# Reading an antibody interface on KhpA

A glutamate projects from one strand of KhpA, an RNA-binding protein from Bacilli, and the starting antibody Fv meets it with an arginine from each chain. All structures here are modelled, and every verdict on binding is a prediction drawn from those models, not a measurement.

Target sequence: MTSTEIDTLIRLIVQPIVIHPESIDIQVEKTQNFEQYTLNVHSDDVGRVIGRNGHVAAAIRTIVHSTINDKSRKVRLLINDHRNHETPAQ

Starting design: VH: QVQLVQSGAEVRKPGASVKVSCKASGDTITDHRMSWVRQAPGQGLEWMGSIYPGFGTIAYAQKFQGRVTITADESTSTAYMELSSLRSEDTAIYYCARSGRFRNSMDSWGKGTLVTVSS VL: DIQMTQSPSTLSASIGDRVTITCRASEGIMKELAWYQQKPGKAPKLLIYKASNLQSGAPSRFSGSGSGTDFTLTISSLQPDDFATYYCQQTIEVYRTFGGGTKLEIK

Co-folded model of the target and the binder:
């Protein structure tokens, strides 16, 4: 999948979960080692996207990672939890 | 919101080093990318490098690799940029900039530090 | 490194004009592009992030568009305060690069 297709996949998964789909924002940054996608949602929606004990977030990551067939390509999804101070992934 | 306060102007001879400081007033730098951008007289903006203090990750522009060292002191909310083996073409204004949390762009800028390299 | 090419390098315009400035990336950057405004003797100021998002406090007459390699900054009705130099920046690679700048002058 291309970077644009990964962005689209994340949006398609998240849109039906949130109350404020217009507030979905995904930032993409590429390093030599990985592509990082940082998902921002409305503060009212953060709890829904993370889910109890992080189960929704884990499911989203699992789906996204399952689309990566090229082992040389590492994809990382961060979900910005501005309710709790979350450090970006390495 | 955050104010970035840079150290004062510097004059150096060729071959010397310079270290410029950038203190974030009113906020922390741990979860913010701190970047250094320079501008020679009459020229455009040139990205030098950045540090993400919370991760300890550092990136340098290839042009400056081996001459630039970027560091941060989280306890004082201060970033530093040191440039060694100075040449006359290193005469420029050196800006620090801070990106918003989880933002790629440079939301806040210091006022710049003039570094003059002359014999 | 991703090269950012701005055009024009200098642009003369009158108050009230609609102004467009272009920025081209040497490879695809999705929407990860920022626009900065810089006035003489001042630090740059962020105007637009992620190609089309207006920064808080920036005037609504500024807008950005584009995706992939081709991007534009538009000023809908030029004001006296808008005479400045404008820079684009790709923000997709950790190794950031700026465009060469566009100086917007009166007339």
């Amino acid at each position: 999948m291309t970077s644009t297709e990964i962005d689209t996949l994340i949006r398609l998964i998240v849109q039906p979960i949130v109350i404020h789909p217009e507030s979905i924002d995904i930032q993409v940054e590429k390093t030599q080692n990985f592509e990082q996608y940082t998902l921002n949602v409305h503060s009212d929606d953060v709890g829904r996207v993370i889910g109890r004990n992080g189960h929704v977030a884990a499911a989203i990551r699992t789906i996204v990672h399952s689309t990566i067939n090229d082992k040389s390509r590492k994809v990382r999804l961060l979900i910005n939890d501005h309710r709790n101070h979350e450090t970006p992934a390495q | 919101q955050v104010q970035l306060v840079q150290s004062g102007a510097e004059v150096r001879k060729p071959g010397a080093s310079v270290k410029v400081s950038c203190k974030a007033s009113g906020d922390t730098i741990t979860d913010h990318r701190m970047s250094w951008v320079r501008q020679a007289p009459g020229q455009g903006l040139e990205w030098m490098g950045s540090i993400y203090p919370g991760f300890g990750t550092i990136a340098y522009a290839q042009k400056f690799q081996g001459r630039v060292t970027i560091t941060a002191d989280e306890s004082t909310s201060t970033a530093y940029m040191e440039l060694s083996s100075l040449r006359s073409e290193d005469t420029a204004i050196y800006y620090c900039a801070r990106s918003g949390r989880f933002r790629n762009s440079m939301d806040s800028w210091g006022k710049g530090t003039l570094v003059t390299v002359s014999s | 490194d991703i090269q950012m090419t701005q055009s024009p390098s200098t642009l003369s315009a009158s108050i009230g004009d609609r102004v467009t400035i272009t920025c081209r990336a040497s490879e695809g950057i999705m929407k990860e592009l920022a626009w900065y405004q810089q006035k003489p003797g001042k630090a740059p100021k962020l105007l637009i992030y992620k190609a089309s998002n207006l920064q808080s406090g920036a005037p609504s007459r500024f807008s950005g568009s584009g995706s992939g390699t081709d991007f534009t900054l538009t000023i809908s009705s030029l004001q006296p305060d808008d005479f400045a130099t404008y820079y684009c920046q790709q923000t997709i690679e950790v190794y950031r690069t700026f465009g060469g700048g566009t100086k917007l002058e009166i007339k």

Numbering runs sequentially along each chain, rather than following an antibody scheme. The glutamate is target Glu29, paired with heavy-chain Arg33 and light-chain Arg96. The antibody also follows the target strand from Asp25 to Lys30 and reaches the loop containing Asn80 and His85. Each trial alters the current lead, which is initially the starting design.

## CDR-H1 and CDR-L3

Trial 1. What does glutamate in place of heavy-chain Asp31 do?

Result: The mutation is predicted to be neutral, and the current lead stays. Aspartate only grazes target His85 and Thr87, and glutamate only His85. A few packing contacts with the target's tail disappear elsewhere at no evident cost.

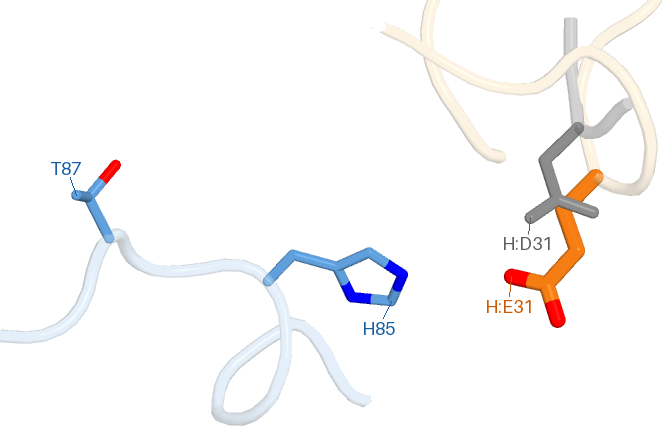
Glutamate in place of heavy-chain Asp31 near target His85 and Thr87, with the old side chain gray, the new one orange and target residues blue. Each close-up shows one of several predicted models, with close polar atoms joined by dashes; the text goes by what most predictions agree on, which may be fewer bonds.

Trial 2. How does tyrosine in place of heavy-chain Arg33 fare, together with aspartate in place of light-chain Glu93?

Result: The pair is predicted to be very harmful and is dropped. No reliable pose emerges. Arg33 forms a salt bridge with target Glu29 that uncharged tyrosine cannot make, whereas Glu93 merely brushes target Lys30. The lost bridge is the likelier cause, though neither mutation is tested alone.

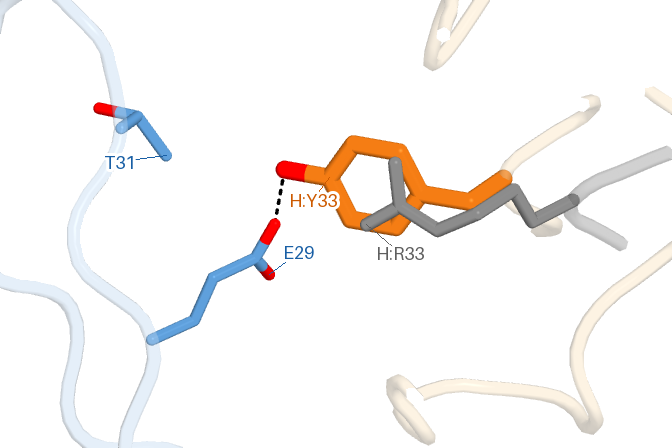
Tyrosine in place of heavy-chain Arg33, with target Glu29 and Thr31.

## CDR-H3 and neighbouring loops

Trial 3. What follows from leucine in place of heavy-chain Asn104?

Result: It is expected to hurt badly, so asparagine stays. Asn104 hydrogen-bonds through its backbone to target Gln27 and through its side chain to the backbone of target Val28. The variant has no dependable pose, perhaps because leucine puts a nonpolar group against the strand's polar edge.

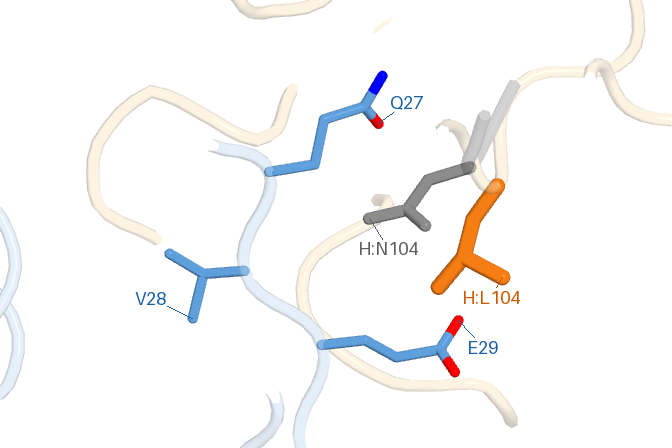
Leucine in place of heavy-chain Asn104, laid onto the earlier pose beside target Gln27, Val28 and Glu29.

Trial 4. And arginine in place of heavy-chain Asn104?

Result: This is also predicted to impair binding severely and is discarded. The model cannot place the antibody with confidence. Arginine can donate hydrogen bonds, and target Glu29 is nearby, but its length may not suit a spot so close to the target backbone.

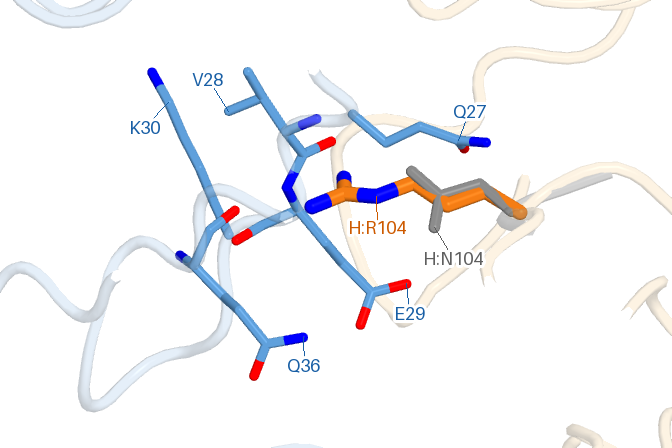
Arginine in place of heavy-chain Asn104, laid onto the earlier pose near target Gln27, Val28, Glu29 and Gln36.

Trial 5. What about glutamate in place of heavy-chain Arg101, with valine in place of light-chain Ile92?

Result: The combination is predicted to be strongly deleterious and is not kept. Arg101 hydrogen-bonds to target Asn80, His85 and the Glu86 backbone, while Ile92 rests against target Val28 and Lys30. Reversing the charge beside an acidic loop and trimming that packing could each contribute, but no trustworthy pose remains to distinguish them.

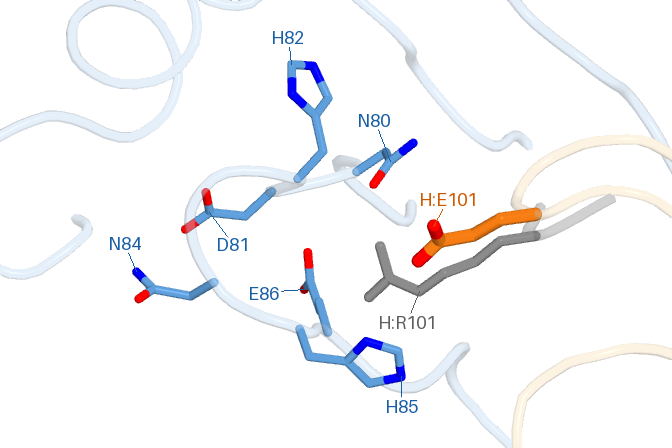
Glutamate in place of heavy-chain Arg101, laid onto the earlier pose by target Asn80, Asp81, His85 and Glu86.

Trial 6. How do two heavy-chain mutations, arginine in place of Tyr52 and serine in place of Asn104, affect the design?

Result: Together they are expected to hurt greatly, and both are dropped. The pose becomes uncertain. Tyr52 lies against target Pro88, a ring that suits an aromatic partner, and serine may be too short to reach the target Val28 backbone. Either could be responsible.

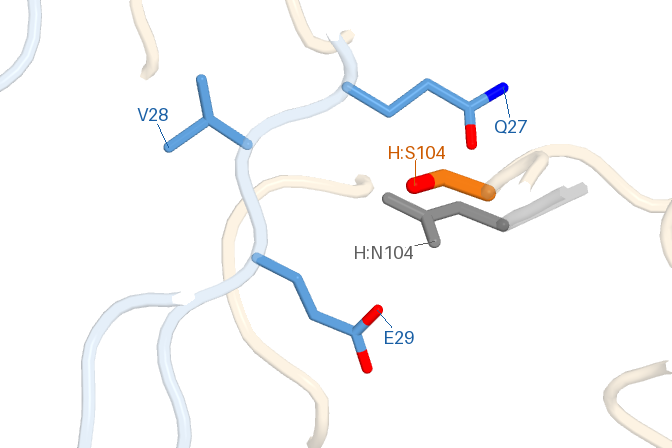
Serine in place of heavy-chain Asn104, with target Gln27, Val28 and Glu29.

## The light chain along the strand

Trial 7. What changes with arginine in place of light-chain Lys50?

Result: The mutation is predicted to improve binding, and this design becomes the current lead. Arginine keeps the salt bridge with target Asp25 and the packing against Gln27. It gives up lysine's contacts with target Ile26, but no longer sits close to the positive charge of target Arg11. Relief of that repulsion may explain the gain, which comes despite some lost heavy-chain packing on the target's tail.

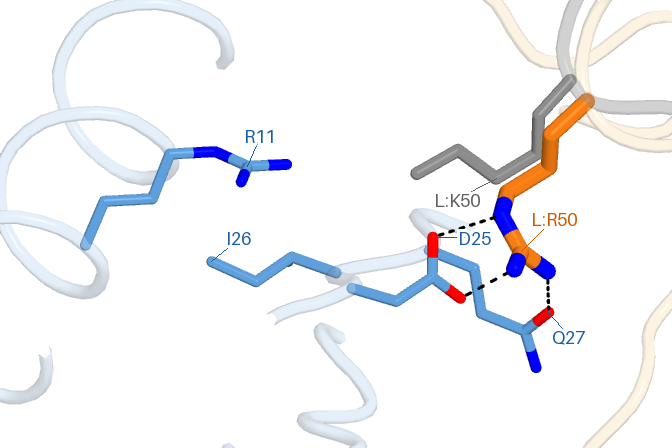
Arginine in place of light-chain Lys50, with target Arg11, Asp25, Ile26 and Gln27.

Trial 8. What is the effect of tyrosine in place of light-chain Arg96?

Result: It is predicted to be highly deleterious, so arginine remains. Tyrosine cannot reproduce the salt bridge with target Glu29, and no convincing pose is found. Heavy-chain Arg33 is still present, which suggests that Glu29 needs both positive partners.

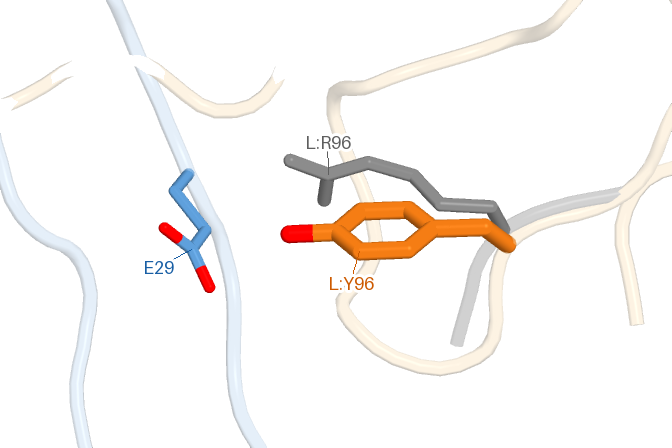
Tyrosine in place of light-chain Arg96, with target Glu29.

## Around the strand and the adjoining sheet

Trial 9. What do tyrosine in place of heavy-chain Phe55 and threonine in place of heavy-chain Asn104 bring?

Result: The pair is predicted to be harmless but no better, and the current lead stands. Neither ring at position 55 touches the target consistently. Threonine loses the hydrogen bond to the target Val28 backbone, makes one to Gln27, and still packs against Gln27 and Glu29. A compact polar substitute seems to fit here. Meanwhile, light-chain Lys31 pairs with target Asp25 but also approaches Arg11.

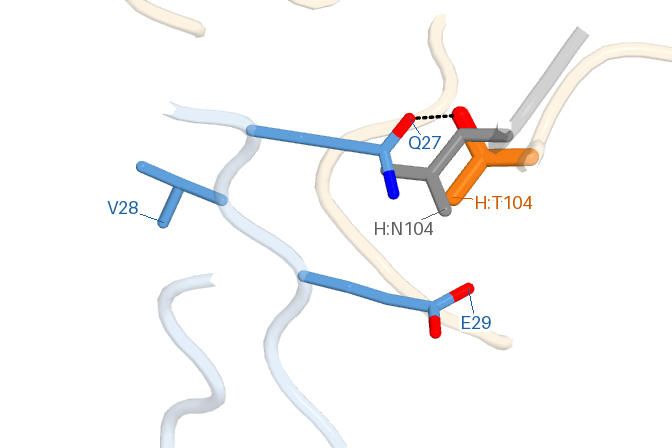
Threonine in place of heavy-chain Asn104, with target Gln27, Val28 and Glu29.

Trial 10. What happens with glutamate in place of heavy-chain Phe55 and lysine in place of light-chain Arg50?

Result: A large impairment of binding is predicted, and neither mutation is kept. No reliable pose survives. Lysine restores the starting residue, which did support a pose and a salt bridge with target Asp25, so suspicion falls on the glutamate. The contacts do not explain why, since Phe55 has no stable partner in the current lead.

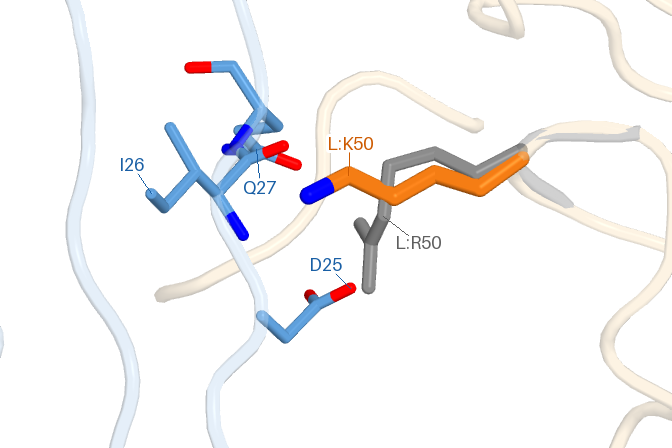
Lysine in place of light-chain Arg50, laid onto the earlier pose beside target Asp25, Ile26 and Gln27.

Trial 11. How does the design respond to histidine in place of heavy-chain Phe102 and aspartate in place of light-chain Glu93?

Result: The pair is predicted to be beneficial, and both mutations enter the current lead. Histidine keeps the backbone hydrogen bond to target Gln27 and the packing on Asn80, while trading Thr38, Thr87 and Pro88 for Leu78. Heavy-chain Arg101 gains hydrogen bonds to target Asn80, and heavy-chain Arg103 gains a salt bridge with target Asp25. Asp93, like the glutamate, only skims target Lys30. The smaller, more polar ring may let CDR-H3 settle better, although its effect is not isolated.

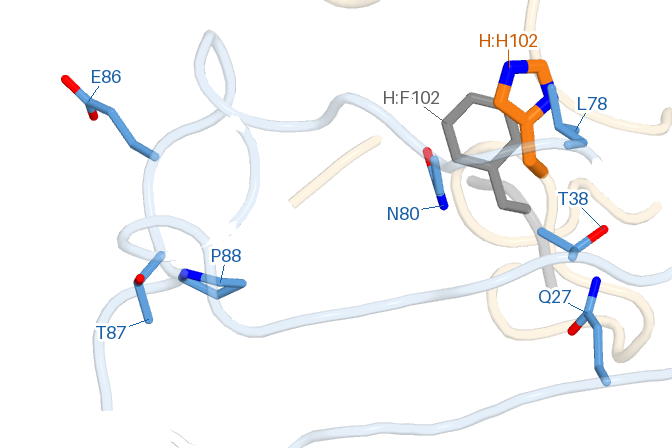
Histidine in place of heavy-chain Phe102, with target Gln27, Thr38, Leu78, Asn80 and Pro88.

Trial 12. What comes of threonine in place of light-chain Ile92?

Result: The mutation is expected to hurt substantially and is rejected. Ile92 packs against target Lys30, and their backbones share a hydrogen bond. Threonine could in principle make that bond, yet the pose is no longer dependable, so isoleucine's larger nonpolar side chain probably helps hold the loop in position.

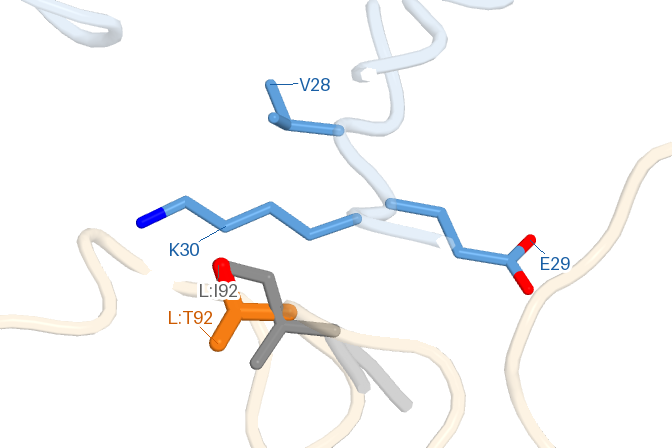
Threonine in place of light-chain Ile92, with target Val28, Glu29 and Lys30.

Trial 13. How do tryptophan in place of heavy-chain Phe55 and isoleucine in place of light-chain Thr91 perform?

Result: They are predicted to be very harmful together, leaving the current lead unchanged. Phe55 by now packs on target Leu78, whereas tryptophan only grazes Gln36 and Pro88. Position 91 lightly touches target Val28 and Glu29 either way. Heavy-chain Arg101 loses a hydrogen bond to target Asn80, and Arg103 its contacts with target Asp25 and Asn40. Added bulk at either site may unsettle CDR-H3.

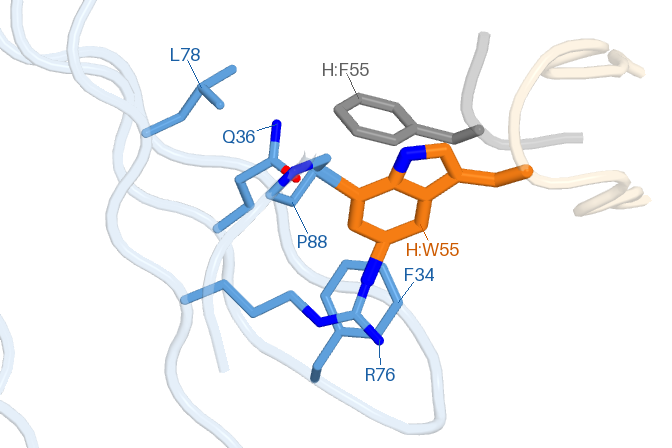
Tryptophan in place of heavy-chain Phe55, with target Gln36, Leu78 and Pro88.

Trial 14. What does tyrosine in place of heavy-chain Asn104 do?

Result: It is predicted to impair binding sharply and is not adopted. Tyrosine reaches new hydrogen-bond partners, target Gln36 and Thr38, but abandons the bonds to Gln27 and the Val28 backbone. Heavy-chain Arg101 loses bonds to target Asn80 and Asp81, and His102 leaves target Leu78. The large ring appears to gain its contacts at its neighbours' expense.

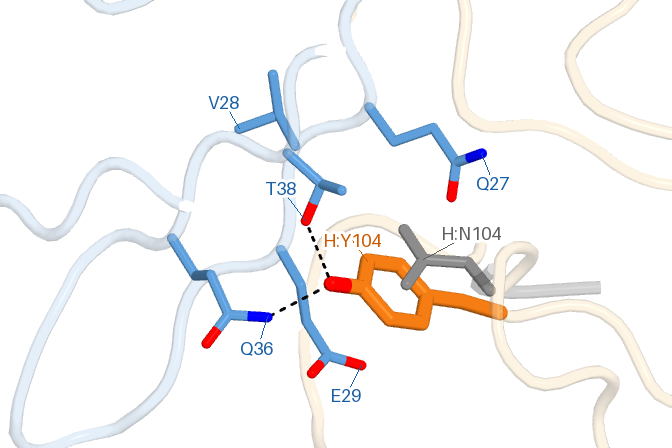
Tyrosine in place of heavy-chain Asn104, with target Gln27, Val28, Glu29, Gln36 and Thr38.

Trial 15. What about glutamate in place of heavy-chain Phe55, with proline in place of heavy-chain Asn104?

Result: The pair is predicted to be severely deleterious and is dropped. The antibody shifts, and Glu55 makes a backbone hydrogen bond to target Arg61 instead of packing on Leu78. Proline, which has no hydrogen-bond donor, holds no lasting contact, and heavy-chain Arg101 lets go of target Asn80 and Asp81. Either mutation could drive the move.

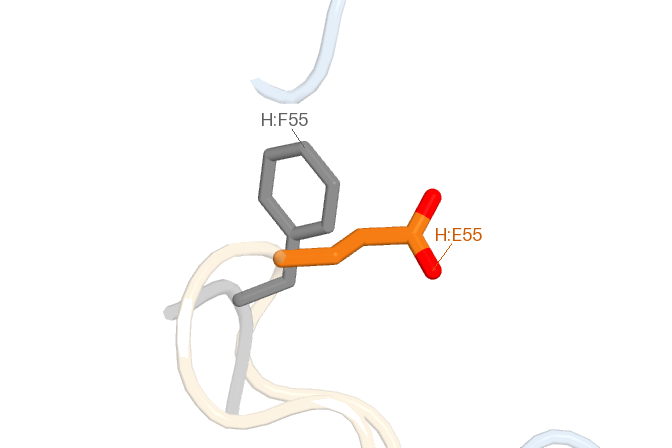
Glutamate in place of heavy-chain Phe55, with the old binder laid onto the new pose and no target residue close enough to draw.

## The whole interface

The best design is the one from trial 11, carrying heavy-chain His102 and light-chain Arg50 and Asp93. It is predicted to bind far better than the start, with moderate confidence in the modelled interface.

Final design: VH: QVQLVQSGAEVRKPGASVKVSCKASGDTITDHRMSWVRQAPGQGLEWMGSIYPGFGTIAYAQKFQGRVTITADESTSTAYMELSSLRSEDTAIYYCARSGRHRNSMDSWGKGTLVTVSS VL: DIQMTQSPSTLSASIGDRVTITCRASEGIMKELAWYQQKPGKAPKLLIYRASNLQSGAPSRFSGSGSGTDFTLTISSLQPDDFATYYCQQTIDVYRTFGGGTKLEIK

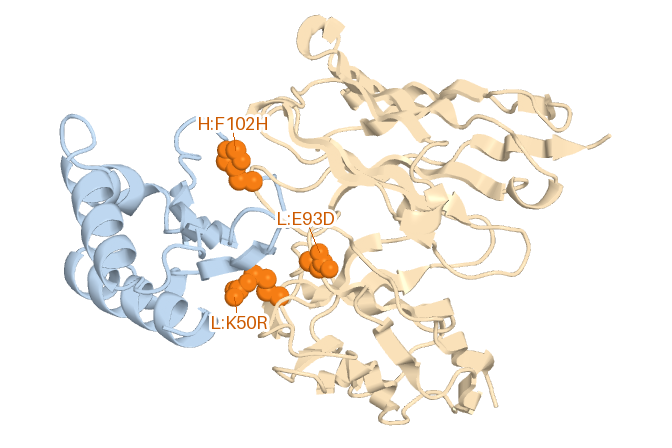
The final complex, with the target pale blue, the binder pale orange and side chains that differ from the start shown as orange spheres.

The predictions favor positive partners for the target's acidic strand: heavy-chain Arg33 and light-chain Arg96 at Glu29, and light-chain Arg50 and heavy-chain Arg103 at Asp25, preferably clear of target Arg11. Along that strand's edge, they favor a compact polar residue at heavy-chain 104, asparagine or possibly threonine, and isoleucine at light-chain 92 against target Lys30. Heavy-chain Arg101 supplies hydrogen bonds to target Asn80, Asp81 and His85, while the modest rings of heavy-chain His102 and Phe55 cover target Leu78.

The predictions argue against removing either arginine at Glu29, putting a bulky or nonpolar side chain at heavy-chain 104, or making light-chain 92 smaller and polar. Glutamate at heavy-chain 55 also looks unfavorable, as does glutamate at heavy-chain 101, though the latter is seen only alongside another mutation.